Scientist: The target is a Trm112 family protein from a Nitrososphaerota archaeon: MRRSMLDILACPIDKYYPLELFEIDTTEDTTINETVIKEGVLFCTQCSRFYPITEEIPVMLPDELREKEKDIEFLQKWQEKIPNKITKNGNPWHL

The starting nanobody, numbered sequentially along its chain: EVQLVESGGGLVQPGGSLRLSCAASGSLSSYNIEAWYRQAPGKGRELVAGIHLGVVTRYADSVKGRFTISRDNAKNTLYLQMNSLRPEDTAVYYCAFFNLAGYSPSDFDYWGQGTLVTVSS

Computed backbone of the complex, before any changes:
């Protein structure tokens, strides 16, 4: 995910803006001179839903299109870098 | 697969207006981002305007109040209305589509070939 995309992303459930971003792993794209988030979490402070960023892709989907097992594996993998409000109390599911 | 074709670029005087169009072929979901980027000579490609969820719009600070992004769903076409154009708006403008409807990195981003906008007296 390009860091500039945070400026246009809204919660797919309640359309709240802005989202919080927690960067876990980043790289620089020298072609565009922009930071790319490889791994991270987007968080809606209004509904407490989190949206993982994995392999540069933000998973910005409603609950019925999410894959619970993949989301839980993501939270387990990065739990030391993800705030407790997400890992312990986040929606649609948490650890 | 999505293909994007931009049009509407050209030479315009300062203070003038242009309307850019981006025709999309293929299926677009309401979860995707549609955006305009621009690249001036010797500079990186920068975000100009974006639509998320078909209704949420955002603009770079340098174009706020002058540019308007919109979409015609019936024509599957994205627009950028550019008013009060300045010489610093001179760039190649690209439409972009970001597929947020899945977990596939190989189907994430699509770009048009670009359309040149020149603002000069």
């Amino acid at each position: 995910m390009r860091r500039s995309m945070l400026d246009i992303l809204a919660c797919p459930i309640d359309k709240y803006y802005p989202l919080e971003l927690f960067e876990i792993d980043t790289t620089e794209d020298t072609t565009i001179n922009e930071t790319v988030i490889k791994e991270g979490v987007l968080f809606c402070t209004q509904c407490s839903r989190f949206y993982p960023i994995t392999e540069e892709i933000p998973v910005m989907l409603p609950d019925e299109l999410r894959e619970k097992e993949k989301d839980i594996e993501f939270l387990q993998k990065w739990q030391e870098k993800i705030p407790n409000k997400i890992t312990k109390n986040g929606n649609p599911w948490h650890l | 697969e999505v293909q994007l074709v931009e049009s509407g670029g050209g030479l315009v005087q300062p203070g003038g207006s242009l309307r850019l169009s981006c025709a999309a072929s293929g299926s677009l979901s309401s979860y995707n981002i549609e955006a305009w980027y621009r690249q001036a000579p010797g500079k990186g490609r920068e975000l100009v305007a974006g639509i998320h969820l078909g209704v949420v719009t955002r603009y770079a600070d340098s174009v706020k109040g002058r540019f308007t992004i919109s979409r015609d769903n019936a024509k599957n076409t994205l627009y950028l209305q550019m008013n009060s154009l300045r010489p610093e708006d001179t760039a190649v403008y690209y439409c972009a589509f970001f597929n947020l409807a899945g977990y596939s990195p190989s189907d994430f981003d699509y770009w048009g070939q670009g359309t040149l906008v020149t603002v000069s007296s």

Colleague: All structures and effects here are computed predictions, with no lab measurement behind them.

Scientist: Is the binder's R58T, A101L variant predicted to bind more strongly?

Colleague: No, more weakly, so the start remains the running best. The binder's Arg58, in CDR2, lies against the target's Asp7, Ile8 and Tyr17, while Ala101 in CDR3 just brushes the target's Leu61. The variant has no reliable placement. Threonine may be too short or leucine too bulky, but this pair can't tell us which.

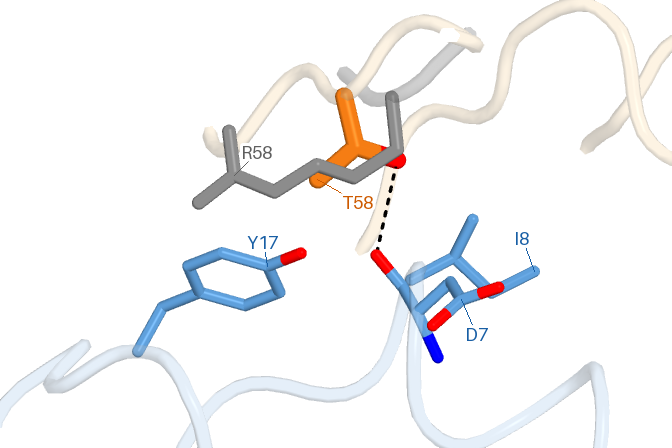
R58T near the target's Asp7, Ile8 and Tyr17, with the old side chain gray, the new one orange and target residues blue. In every panel, a dashed line is a polar contact in that particular model; some don't hold up in repeat predictions, and the text doesn't count them.

Scientist: Do Y31D and H52N make this binder stickier to the target?

Colleague: No, less sticky in the prediction, and its position becomes uncertain. The binder's Tyr31, in CDR1, covers the target's Leu61, Pro62 and Leu65. Its His52, in CDR2, meets the target's Leu9 and hydrogen-bonds to the Ala10 backbone. Small polar replacements probably suit these greasy surfaces poorly.

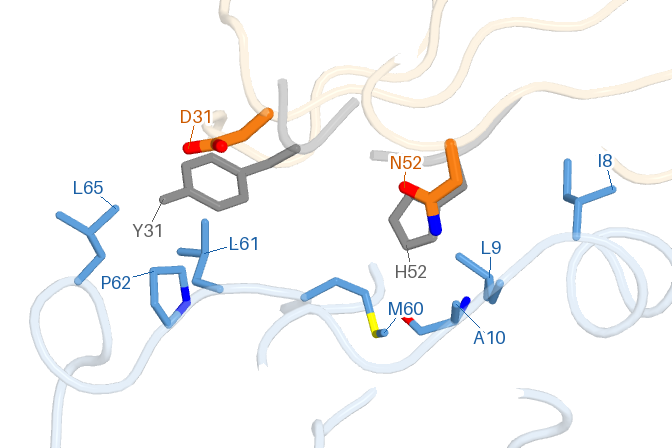
H52N and Y31D laid onto the earlier pose, near the target's Leu9, Ala10, Leu61, Pro62 and Leu65.

Scientist: What's your best estimate: does V55L strengthen, weaken or preserve binding?

Colleague: Preserves it, by this estimate, so we keep the start. The binder's Val55, in CDR2, rests against the target's Lys15, which leucine only grazes. The binder's Arg45 also comes near the target's like-charged Arg2, with little apparent net effect.

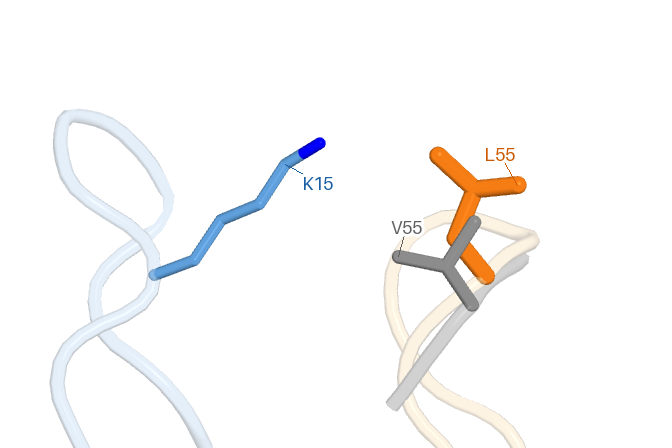
V55L beside the target's Lys15.

Scientist: Suppose Y31F and A101L were introduced. What would happen to binding?

Colleague: It would probably weaken, and no dependable pose emerges. Phenylalanine keeps the ring that meets the target's Leu61, Pro62 and Leu65, losing only the hydroxyl. A101L has now appeared in two weakened designs, which suggests crowding near Leu61, though it isn't tested alone.

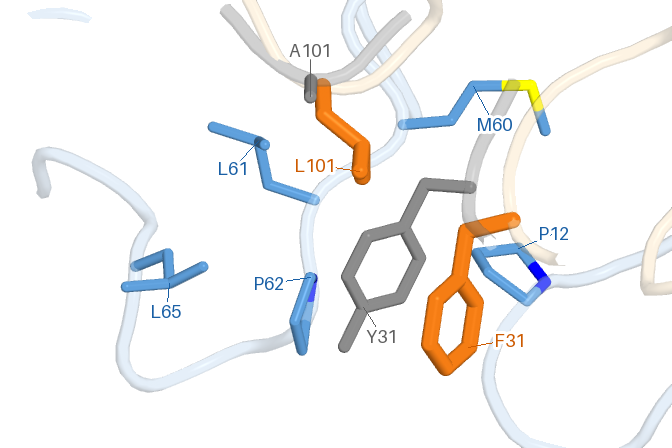
Y31F and A101L near the target's Leu61, Pro62 and Leu65.

Scientist: Is the Y31I, I33R variant a stronger binder?

Colleague: No, it's predicted to be weaker, with no settled binding position. The binder's Ile33, in CDR1, sits against the target's Ile8 and Leu9, where burying an arginine's charge could be costly. Losing the Tyr31 ring may contribute too.

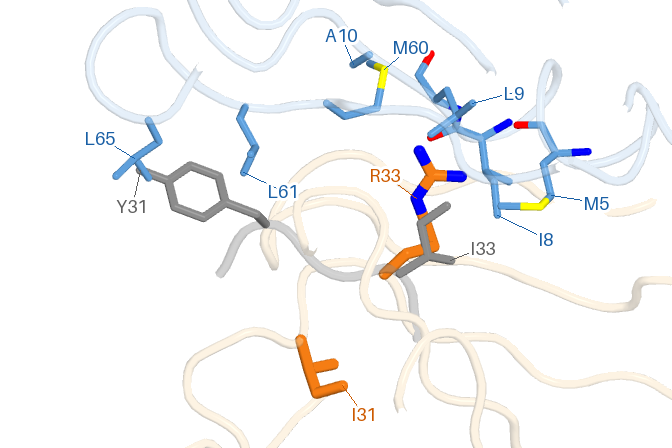
I33R and Y31I laid onto the earlier pose, near the target's Ile8, Leu9, Leu61 and Leu65.

Scientist: Do I33W and G102I make it stickier?

Colleague: No, the model has it less sticky and can't place it reliably. Tryptophan is much bulkier than the isoleucine facing the target's Ile8 and Leu9. The binder's Gly102, in CDR3, skims the target's Ile57 and Leu61 and may leave little room for a side chain. Either mutation could disturb the fit.

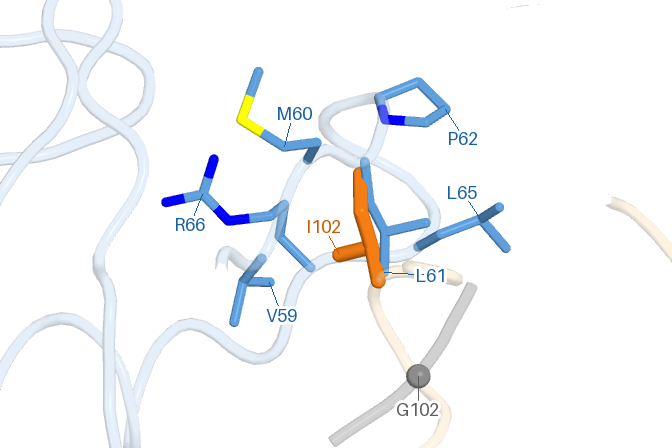
G102I laid onto the earlier pose, near the target's Val59, Met60 and Leu61.

Scientist: Would you estimate that V56R with R58Q strengthens, weakens or preserves binding?

Colleague: Preserves it, by this estimate, and the start stays. In CDR2, the binder's new Arg56 keeps valine's contact with the target's Ala10, reaches Tyr17 and hydrogen-bonds to the Asp7 backbone. The binder's Gln58 retains the target's Asp7 and Ile8 but loses Tyr17. One arginine seems to take over part of the other's job.

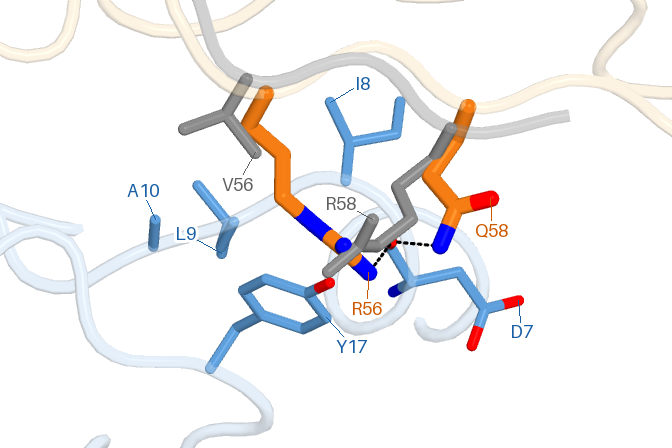
V56R and R58Q near the target's Asp7, Ile8, Ala10 and Tyr17.

Scientist: Suppose we introduced Y103L. What would happen?

Colleague: Binding would probably weaken. The binder's Tyr103, in CDR3, lies along the target's Val59, Glu67 and Lys70 and hydrogen-bonds to the Glu67 backbone. Leucine has neither the ring nor the hydroxyl, and this mutation alone leaves the pose uncertain, so the tyrosine looks like an anchor.

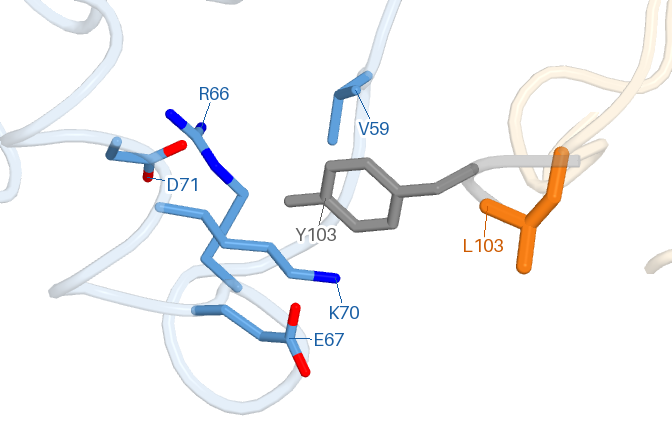
Y103L near the target's Val59, Glu67 and Lys70.

Scientist: Is the H52W, L53W variant a stronger binder?

Colleague: No, a weaker one by prediction, without a trustworthy pose. The binder's His52 and Leu53 fit against the target's loop at Leu9, Ala10 and Pro12. Adjacent tryptophans may be more than that surface can accommodate.

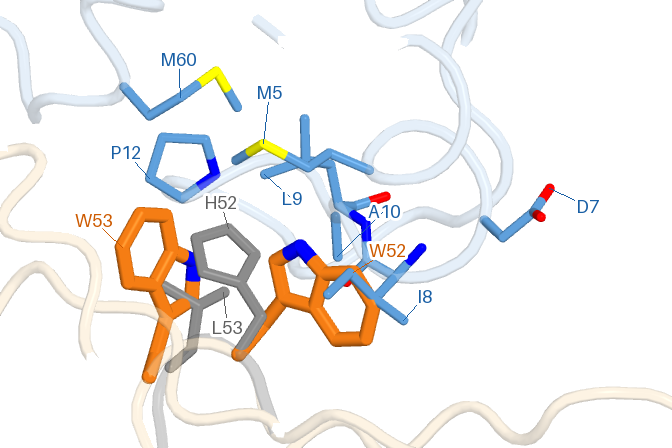
H52W and L53W laid onto the earlier pose, near the target's Leu9, Ala10 and Pro12.

Scientist: Does G102P make it stickier?

Colleague: No, it's expected to be less sticky, and its placement is unclear. The binder's Gly102 makes only faint contact with the target's Ile57 and Leu61, so its value may lie in the backbone. Glycine permits turns that other residues resist, whereas proline locks the chain and lacks an amide hydrogen.

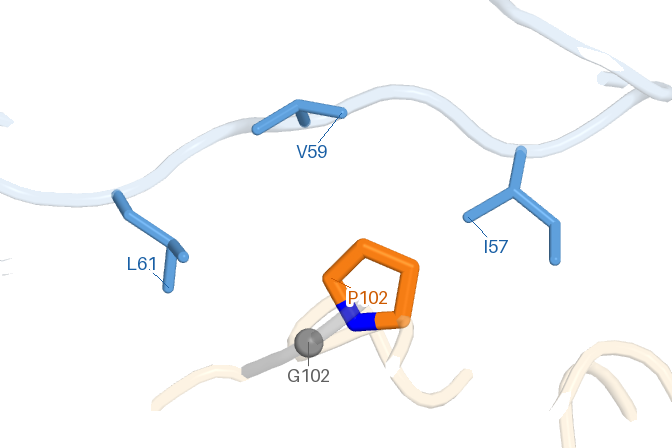
G102P near the target's Ile57, Val59 and Leu61.

Scientist: What's your estimate for V55I with D109E: stronger, weaker or preserved binding?

Colleague: Stronger, by this estimate, and this becomes the running best. In CDR3, the binder's Asp109 has no stable contact, but the longer glutamate forms a salt bridge with the target's Arg2. The binder's Ile55 only brushes the target's Lys15 and Tyr17. The bridge is the likelier explanation, though the mutations aren't separated. Meanwhile, the binder's Tyr103 loses the target's Lys70 and its hydrogen bond to Glu67.

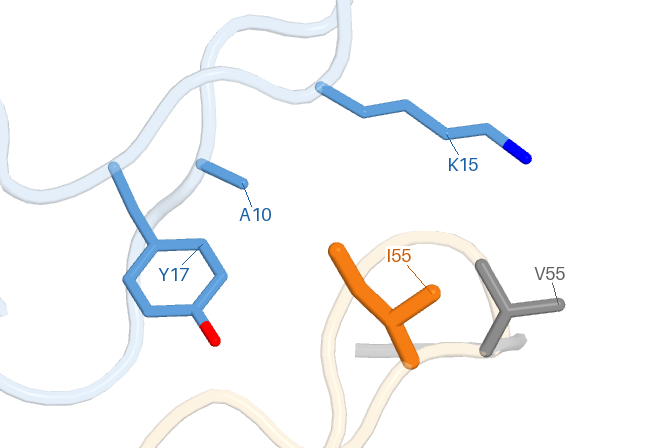
V55I near the target's Ala10, Lys15 and Tyr17.

Scientist: Suppose Y31V and Y103F were added to that design. What then?

Colleague: Probably little change in binding, so neither is kept. The binder's Val31 gives up the target's Pro62, and its Phe103 trades Val59 and Leu61 for a glancing touch on Ile57. The contacts don't explain this tolerance well, although both tyrosines are already less engaged than at the start.

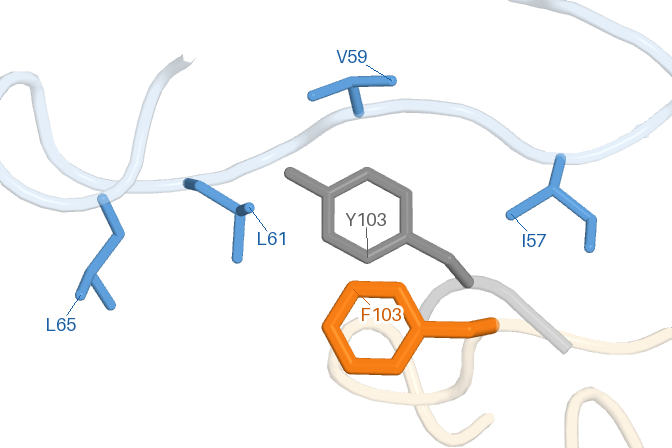
Y103F near the target's Ile57, Val59 and Leu61.

Scientist: Is the F108K variant a stronger binder?

Colleague: Yes, far stronger in the prediction, making it the running best. The binder's Phe108, in CDR3, contacts the target's Met5, Ile57 and Pro58. Lysine keeps Ile57 and adds a salt bridge to the target's Glu56, plausibly because its long carbon chain suits the one and its charged tip the other. Other binder residues gain too: Ile33 reaches the target's Met5, and Leu100 meets Leu9 and forms a backbone hydrogen bond with Met60.

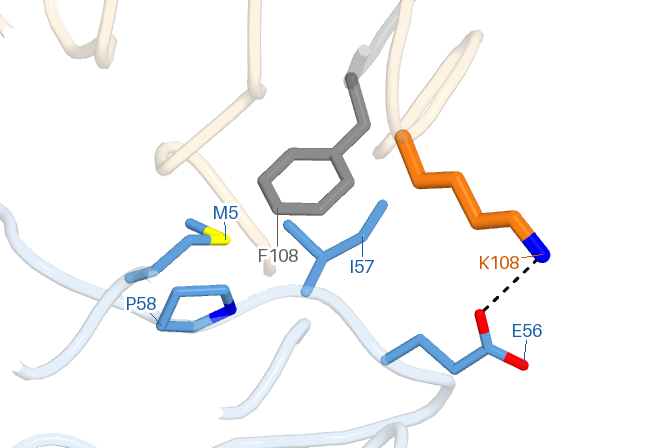
F108K near the target's Met5, Glu56, Ile57 and Pro58.

Scientist: Do R58K and K108L make that binder stickier?

Colleague: No, far less sticky as modelled. The binder's Leu108 still touches the target's Ile57 but cannot bridge to Glu56. Its Lys58 keeps the target's Asp7 while losing Ile8 and Tyr17. In the binder's framework, Tyr37 and Arg45 also lose their hydrogen bonds to the target's Ser4 and Ile32. The missing salt bridge probably accounts for part of the drop.

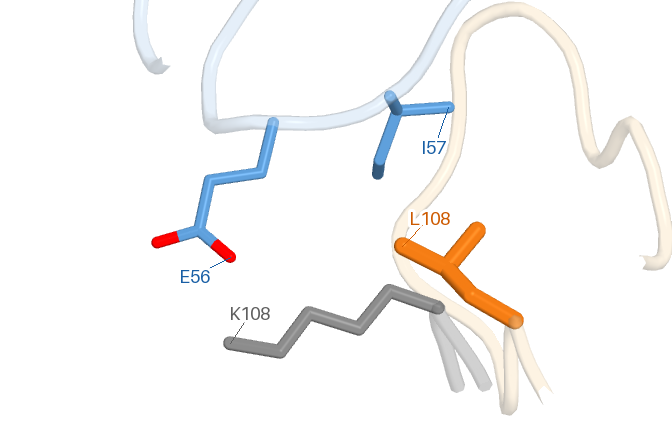
K108L near the target's Glu56 and Ile57.

Scientist: Do you estimate that F98A with G102E strengthens, weakens or preserves binding?

Colleague: Weakens it greatly, by this estimate, leaving no credible pose. The binder's Phe98, in CDR3, lies against the target's Arg2 and Met5, and alanine would leave a gap. Its Gly102 now makes a backbone hydrogen bond with the target's Pro58, a close approach that glutamate might disrupt.

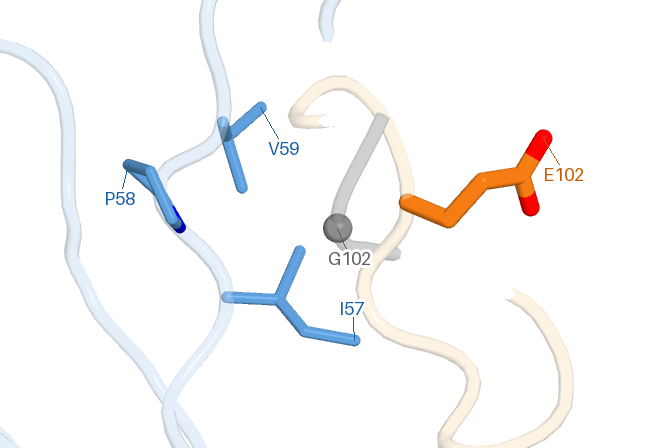
G102E near the target's Ile57, Pro58 and Val59.

Scientist: Suppose Y103H were introduced. What would happen to binding?

Colleague: It would probably weaken sharply. In the running best, the binder's Tyr103 nestles among the target's Val59, Leu61, Arg66, Glu67, Lys70 and Asp71, hydrogen-bonding to Arg66, Asp71 and the Glu67 backbone. The shorter histidine merely grazes the target's Ile57, and the binder's Gly102 loses its bond to Pro58. With this site so fully engaged, tyrosine's reach and hydroxyl seem hard to replace.

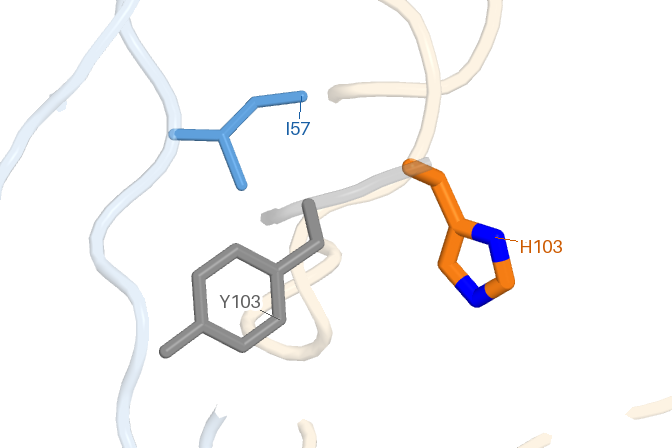
Y103H near the target's Ile57, with the old binder laid onto the new pose.

Scientist: Is the L53V, G102Y variant a stronger binder?

Colleague: No, it's computed to be far weaker. The binder's Val53 keeps leucine's contacts with the target's Pro12 and Lys15, but its Tyr102 loses the bond to Pro58 and finds no lasting partner. The framework's bonds to the target's Ser4 and Ile32 go too. That points toward the glycine replacement, without isolating it.

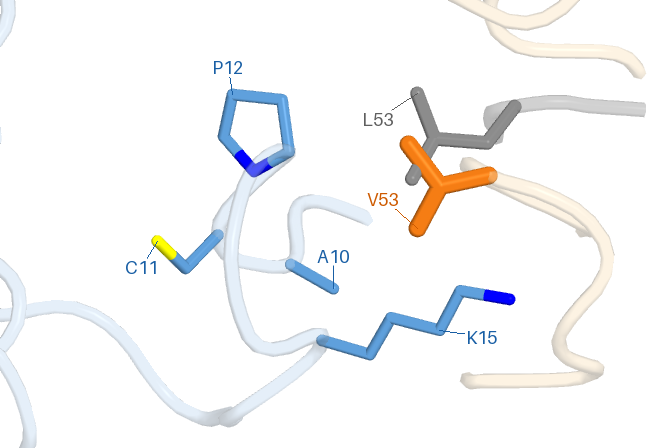
L53V near the target's Pro12 and Lys15.

Scientist: Do G102S and K108F make it stickier?

Colleague: No, much less sticky in the prediction. The binder's Phe108 regains the target's Met5 and Pro58 but forfeits the Glu56 salt bridge, and its Ser102 loses the backbone bond to Pro58. Since this undoes F108K, we can't tell how much the serine costs.

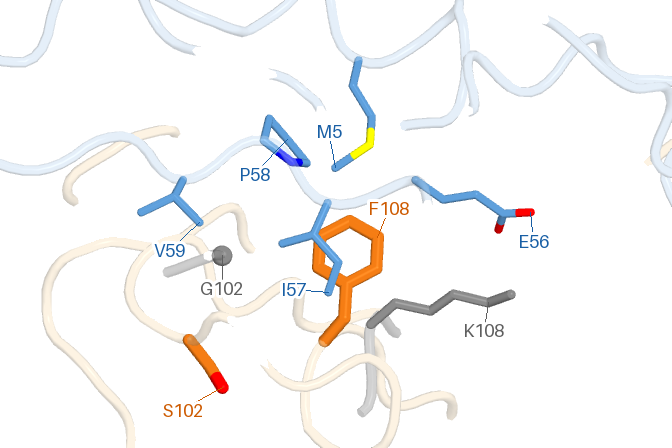
K108F and G102S near the target's Met5, Glu56, Ile57, Pro58 and Val59.

Scientist: What's your best estimate for H52M with S106K: stronger, weaker or preserved binding?

Colleague: Stronger, by this estimate, so both are kept. The binder's Met52 gives up histidine's hydrogen bond but keeps the target's Leu9 and Ala10 and extends to Pro12 and Met60. A flexible, nonpolar chain may fit there better than polar asparagine or bulky tryptophan. In CDR3, the binder's Ser106 has no steady partner, and lysine only brushes the target's Ile57. Methionine looks like the main contributor, though it isn't tested alone.

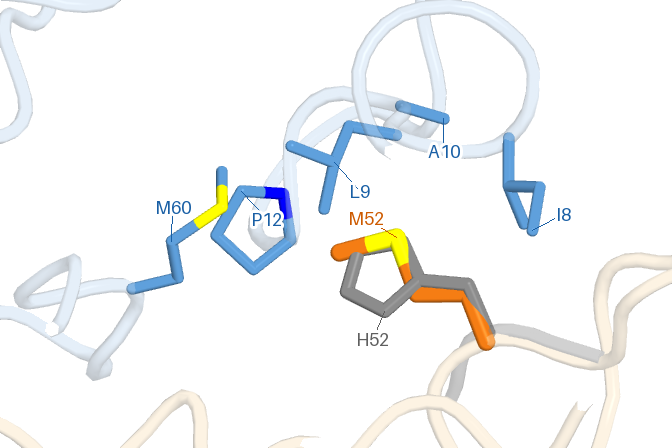
H52M near the target's Leu9, Ala10, Pro12 and Met60.

Scientist: Which design is best overall?

Colleague: That one, carrying H52M, V55I, S106K, F108K and D109E. It has a confidently modelled interface and is predicted to bind far better than the start, though real binding is unknown.

Its sequence is: EVQLVESGGGLVQPGGSLRLSCAASGSLSSYNIEAWYRQAPGKGRELVAGIMLGIVTRYADSVKGRFTISRDNAKNTLYLQMNSLRPEDTAVYYCAFFNLAGYSPKDKEYWGQGTLVTVSS

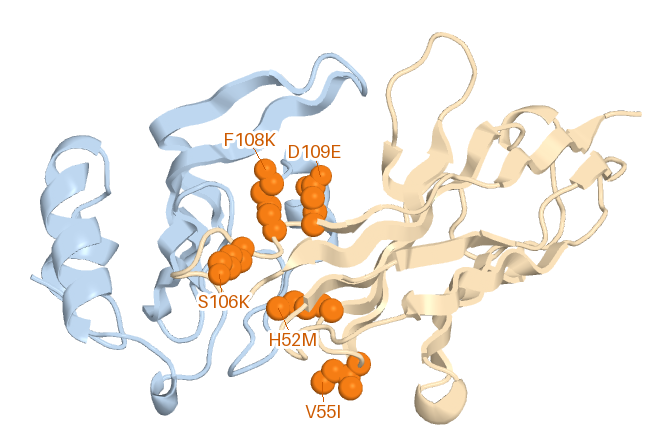
The final complex, with the target pale blue, the binder pale orange and side chains that differ from the start as orange spheres.

Scientist: So what does this target want from a binder?

Colleague: The predictions favor a hydrophobic center with well-placed charges beside it. The binder's Ile33, Met52, Phe98 and Leu100 cover the target's Met5, Ile8, Leu9, Pro12 and Met60. Lysine at binder position 108, facing the target's Glu56, gives the clearest gain, and glutamate at 109 appears to help by reaching the target's Arg2.

In CDR3, they favor glycine at 102, whose backbone bonds to the target's Pro58, and tyrosine at 103, which reaches Arg66, Glu67 and Asp71. The binder's framework adds hydrogen bonds from Tyr37 and Arg45, while positions 55 and 56 seem more forgiving.

They disfavor replacing Gly102, putting leucine or histidine at 103, and returning to a hydrophobic residue at 108. Charge or bulk at 33, leucine at 101 and tryptophans at 52 and 53 also look best avoided, though those warnings rest on paired mutations.